A lone lysine, presented by a helix, stands out among the strands and loops that form this site on a bacterial DUF3870 domain-containing protein. The binder is a 79-residue helical miniprotein.

Target: MDKTNILLFSGYARLPSGTVSSEVYTVMALVVLVDIETDTIVEVDSTLSTRLAERFVSRLIVGQKLEPDIGKLVGKINHAYQGSANKAIITALRIIADKYQSYKLKR

Starting binder: DDAERAIDDAFFAAFDFFMDVLDDFGDTSPSDLKSSISKVLKFFQALLRKAKKKGPSPEIIEQLERIIRFVRRILRLLS

Structure prediction before any mutation:
Amino acid sequence: MDKTNILLFSGYARLPSGTVSSEVYTVMALVVLVDIETDTIVEVDSTLSTRLAERFVSRLIVGQKLEPDIGKLVGKINHAYQGSANKAIITALRIIADKYQSYKLKR
Amino acid sequence: DDAERAIDDAFFAAFDFFMDVLDDFGDTSPSDLKSSISKVLKFFQALLRKAKKKGPSPEIIEQLERIIRFVRRILRLLS
């Protein structure tokens, strides 16, 4: 992966482990490759717990434009993915969108 | 539970470092980036071995295994 117009952006969210008394958190990391000429997400990877969930979420995101307002993409995820990591995915995406916008404004 | 907390603290410190390394993607040479991520991978692998030896909760083991697989995928992506 060495094309000059493809850049990597990342985000994450921390989640409680799911036990009431646990102080252990889990993380959900999200990485996207973006074509900066088209603002299009061309590849997605994440630390979702199953390969099925990772592939499903990746299919929802690949091909989408990483616009300053990602409300449309957030809505798509809220509709299509009802898993416990839903909020974490959206949090990580907002981080990625903010980083991408900062990158574009500095160029 | 003290051992569990120590492993958890080490995990999040390494995870924060890993995410910081990724944030330098456009500003760091591919060779230096791969070197930094390889060091992160070795650290997580060592931490997993320590966690299995101490016997922490399955959630910690599963998280370490997931992050190790993820870091390896990122290394392949950058190669």

All structures and binding outcomes here are computed from a model of the interface, and none is measured. Each step makes substitutions in the current lead, initially the starting binder, and is compared with it.

## Step 1

Binder E59 grazes target T19, while binder R69 has no stable partner. What does E59Q/R69Q do?

Prediction: Computed binding is about the same, so the lead stays. Neither glutamine engages the target, and binder I60 loses target V24. These charges seem dispensable.

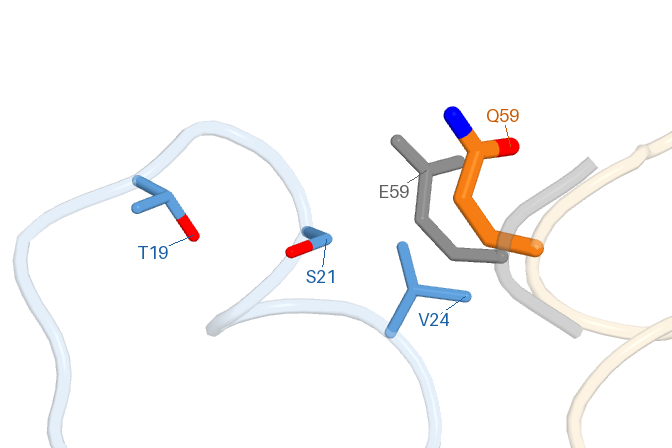
E59Q near target T19, S21 and V24, with the old side chain gray, the new one orange and target residues blue. Each close-up shows one of several predicted models, with close polar atoms joined by dashes; the text counts only contacts that most of the models share.

## Step 2

Binder D8 rests against target V24, and binder R66 meets target S49 and hydrogen-bonds to the T47 backbone. How does D8S/R66I fare?

Prediction: It outperforms in silico and becomes the current lead. S8 hydrogen-bonds to the target E23 backbone, and I66 lies against target T47 and S49. Removing an acid near E23 may help, as may the nonpolar contact, but their effects cannot be separated.

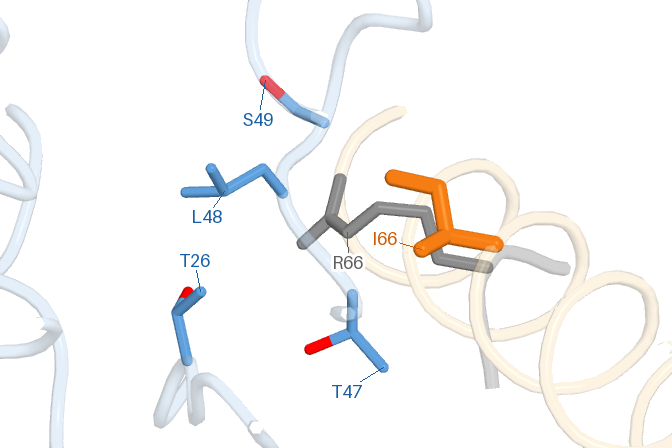
R66I with target T26, T47, L48 and S49.

## Step 3

Binder F25 covers target M1, L7 and L8. Binder R73 forms a salt bridge with target D45 and a hydrogen bond to the S46 backbone. What follows from F25Y/R73Q?

Prediction: Computed binding goes down sharply, and the pair is dropped. Y25 loses M1, Q73 touches D45 without either bond, and binder L77 leaves target L33. Losing the charge pair is a plausible cause, though the added hydroxyl may contribute.

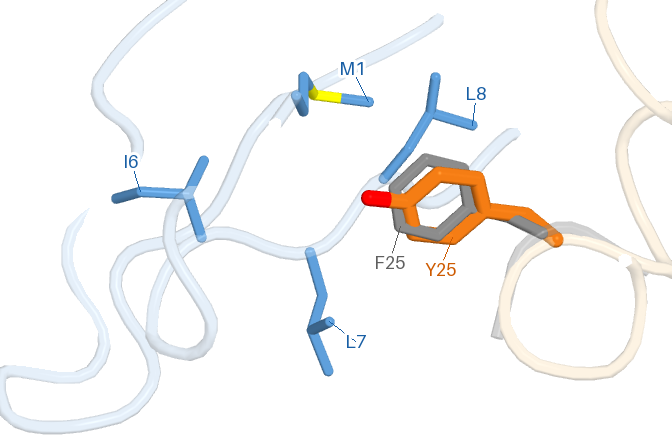
F25Y with target M1, I6, L7 and L8.

## Step 4

Binder E62 and L78 only brush target S49 and M1, respectively. Does E62R/L78I matter?

Prediction: The variant ties with the lead in silico and is set aside. R62 skims target S49 and I78 skims target L8, so both probably remain too peripheral to count.

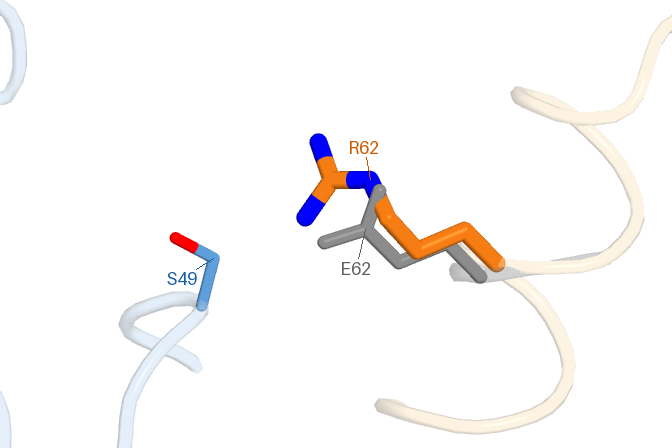
E62R beside target S49.

## Step 5

Binder D23 hydrogen-bonds to target S10 and pairs with the site's lysine, K99. Binder Q63 lightly touches target T26 and V27. What happens with D23Y/Q63S?

Prediction: It underperforms badly in silico and is discarded. The model cannot place the binder reliably, so the new contacts are unknown. Tyrosine cannot replace the salt bridge, but the shorter side chain at 63 could also be responsible.

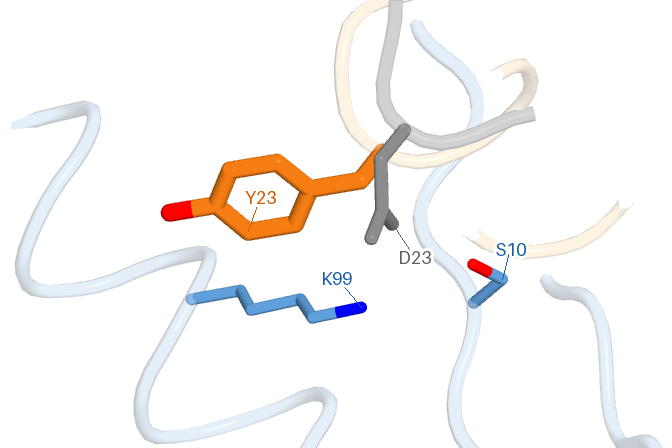
D23Y with target S10 and K99.

## Step 6

Binder D16 grazes target Y12, while binder F70 spans target A29, V31, D45, S46 and T47. How does D16R/F70Y compare?

Prediction: Computed binding goes down, and the lead is retained. R16 still only grazes Y12. Y70 gains a hydrogen bond to D45 but loses A29 and S46, suggesting that its hydroxyl shifts the ring. The arginine's share is unresolved.

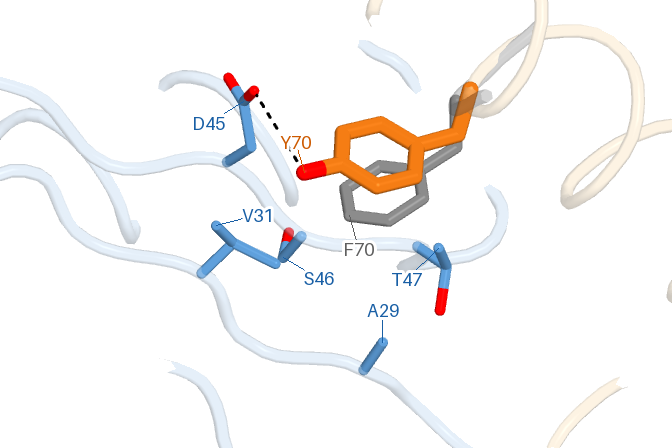
F70Y with target A29, V31, D45, S46 and T47.

## Step 7

Binder M19 lies against target Y12 and A29, and binder E59 just reaches target V24. What does M19A/E59D bring?

Prediction: A large fall in computed binding rules out the pair. A19 keeps Y12 but loses A29, and D59 has no lasting contact. Since position 59 tolerates glutamine in step 1, a gap left by the methionine is the likelier cause.

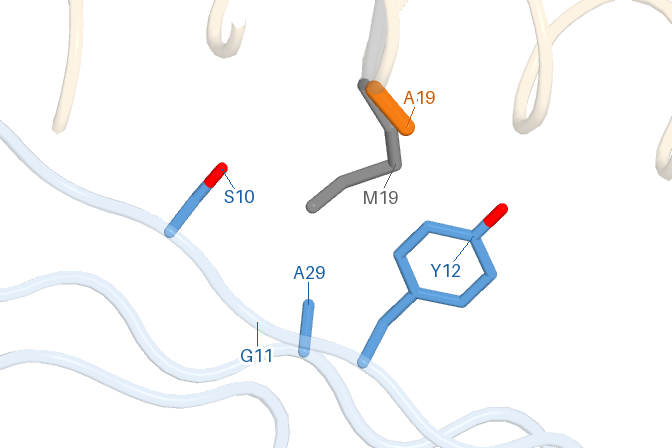
M19A with target S10, G11, Y12 and A29.

## Step 8

Binder D1 has no stable partner, and binder D16 skims target Y12. What is the effect of D1S/D16E?

Prediction: Computed binding goes up, making this the current lead. S1 stays free and E16 only skims Y12, so the contacts do not explain the gain.

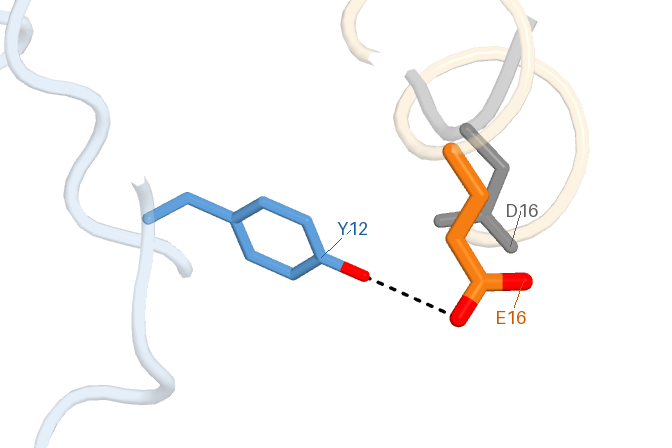
D16E beside target Y12.

## Step 9

Binder S57 sits in a loop with no regular target contact, and binder I60 leans on target V24. How does S57M/I60L perform?

Prediction: It is roughly level in silico and is not kept. Neither new residue holds on to the target, suggesting that I60's contact adds little.

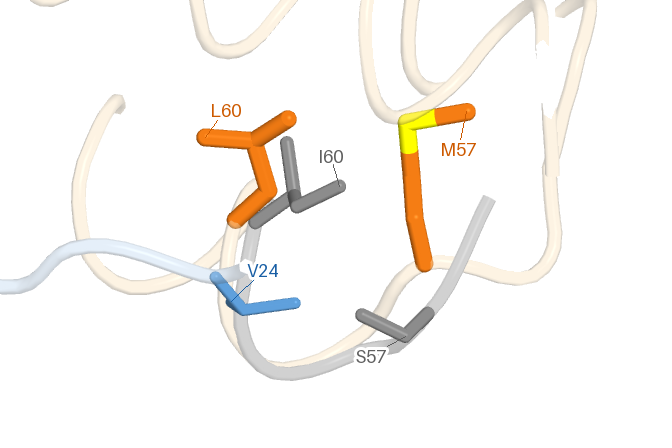
I60L and S57M, with target V24.

## Step 10

Binder F43 and K50, on helix 2, do not engage the target. Does F43D/K50E change anything?

Prediction: Computed binding holds steady, as does the lead. Both acids are also free of the target, probably explaining the tolerance, though this says little about folding stability.

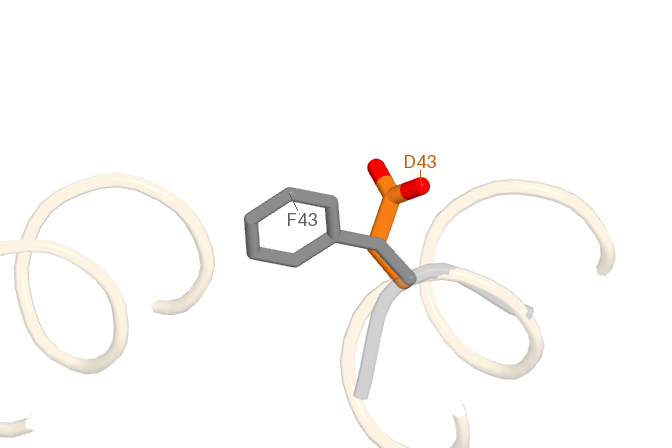
F43D, with no target residue close enough to draw.

## Step 11

Binder K54 has no stable partner, and binder I67 brushes target T47. What comes of K54R/I67N?

Prediction: The pair outperforms in silico and becomes the current lead. R54 stays free and N67 still only brushes T47. Elsewhere, the binder S1 backbone gains a hydrogen bond to target E23, and binder S8 gains one to the target Y25 backbone, while binder F12 loses target R14. A subtle repositioning may be responsible.

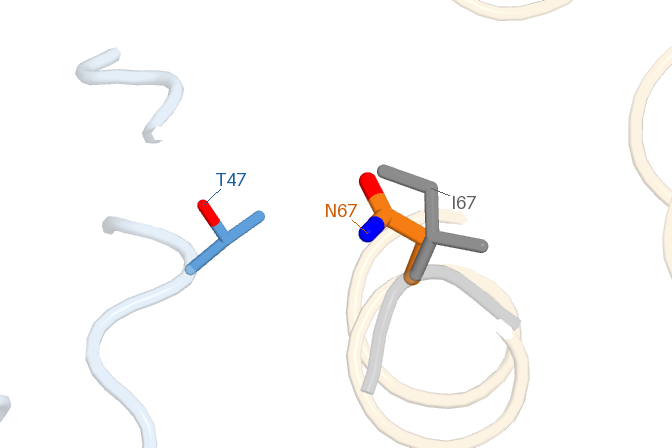
I67N beside target T47.

## Step 12

Binder F12 rests on target Y25 and V27, and binder L77 on target L33. How does F12M/L77M fare?

Prediction: Computed binding is essentially unchanged, and the lead stands. The methionines keep those partners, so nonpolar bulk may suffice here. Hydrogen bonds from binder S1 to target E23 and from binder E16 to target Y12 disappear without evident cost.

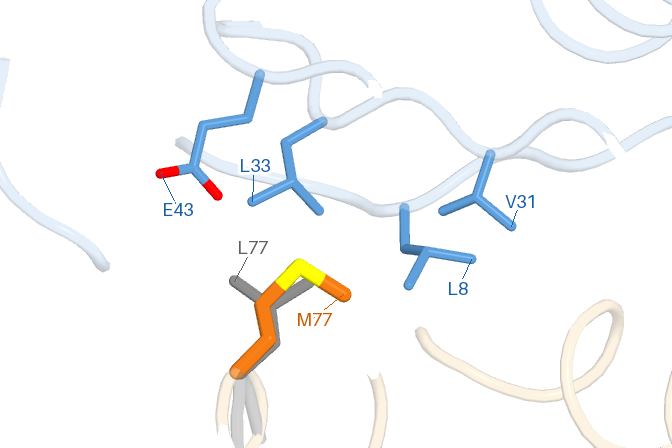
L77M with target L8, V31, L33 and E43.

## Step 13

Binder prolines P30 and P58, on helices 2 and 3, have no lasting target contact. What does P30Q/P58K do?

Prediction: It matches the lead in silico and is not adopted. Neither replacement finds a partner, consistent with positions outside the interface.

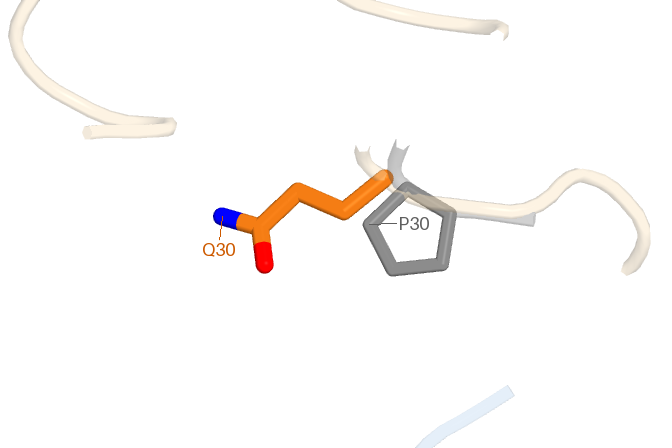
P30Q, with no target residue near enough to show.

## Step 14

Binder S8 hydrogen-bonds to the backbone of target E23 and Y25, and binder F70 occupies the patch around target V31. What results from S8Y/F70Y?

Prediction: Computed binding goes down steeply, and neither substitution is kept. Y8 lies against target V24 and Y25, keeping the Y25 bond but losing the E23 bond. Y70 again trades target A29 and S46 for a hydrogen bond to D45. Bulk at 8 may compound a poorer fit at 70.

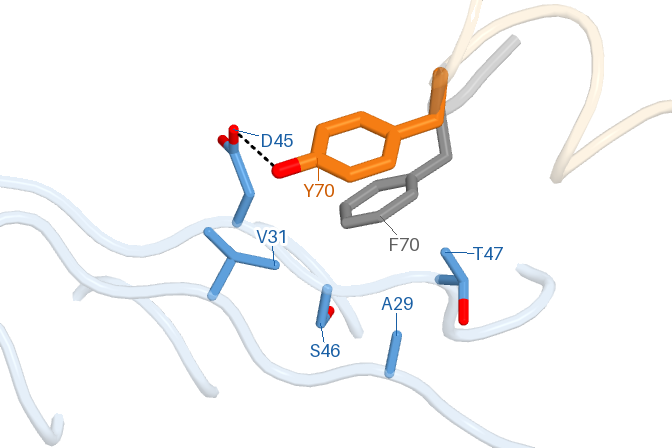
F70Y among target A29, V31, D45, S46 and T47.

## Step 15

Binder L22 touches target L8 and S10, and binder F70 still covers the V31 patch on the target. How does L22F/F70M compare?

Prediction: The variant heavily underperforms in silico and is dropped. F22 loses S10, while M70 keeps all the phenylalanine's partners. A ring may be too bulky at 22, or methionine may fill the patch less snugly.

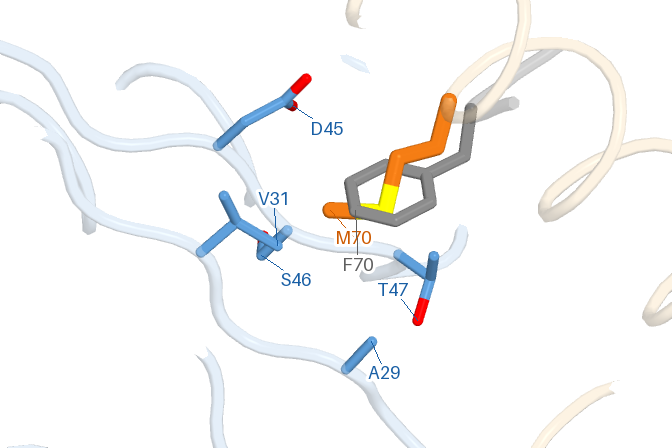
F70M with target A29, V31, D45, S46 and T47.

## Step 16

Binder F15 bridges target Y12, V27 and A29. Binder Q63 meets target T26 and hydrogen-bonds to the V27 backbone. What happens with F15V/Q63E?

Prediction: Computed binding goes down by a wide margin, so the lead remains. V15 only grazes V27, E63 loses the hydrogen bond, and binder S8 loses its bond to target Y25. Valine is probably too short, and glutamate lacks glutamine's hydrogen-bond donor; either could be costly.

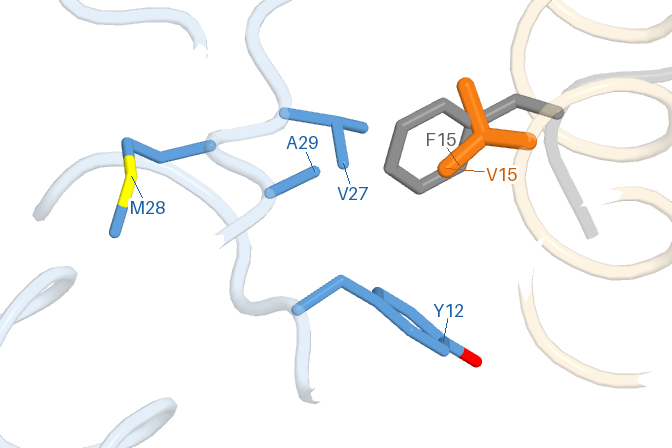
F15V with target Y12, V27, M28 and A29.

## What the predictions favor

The best design is the lead from step 11, carrying D1S/D8S/D16E/K54R/R66I/I67N. It far outperforms the start in silico, with a confidently modelled interface.

Final binder: SDAERAISDAFFAAFEFFMDVLDDFGDTSPSDLKSSISKVLKFFQALLRKAKKRGPSPEIIEQLEINIRFVRRILRLLS

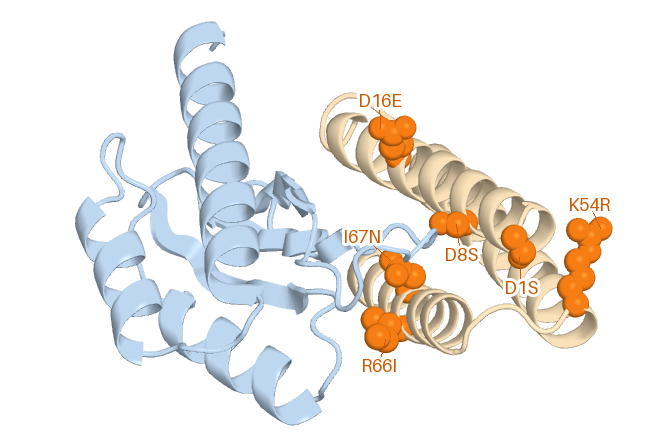
The final complex, with the target pale blue, the binder pale orange and side chains that differ from the start as orange spheres.

The predictions favor broad nonpolar coverage of the target's strands by binder helices 1 and 3. Binder F15 and M19 supply bulk over target Y12 and A29, binder F70 lays a ring across A29, V31 and T47, and binder L22 and F25 cover target L8. Binder positions 12 and 77 also accept methionine.

Around this core, the favored design pairs an acid at binder 23 with target K99, and an arginine at binder 73 with target D45. It offers the target backbone a small serine at 8 and a glutamine at 63, and sets isoleucine at 66 against target T47 and S49.

The predictions argue against shrinking binder 15 or 19, enlarging 22, placing tyrosine at 8 or 25, replacing F70 or Q63, or removing either salt bridge. Because substitutions come in pairs, each of these individual preferences remains an inference.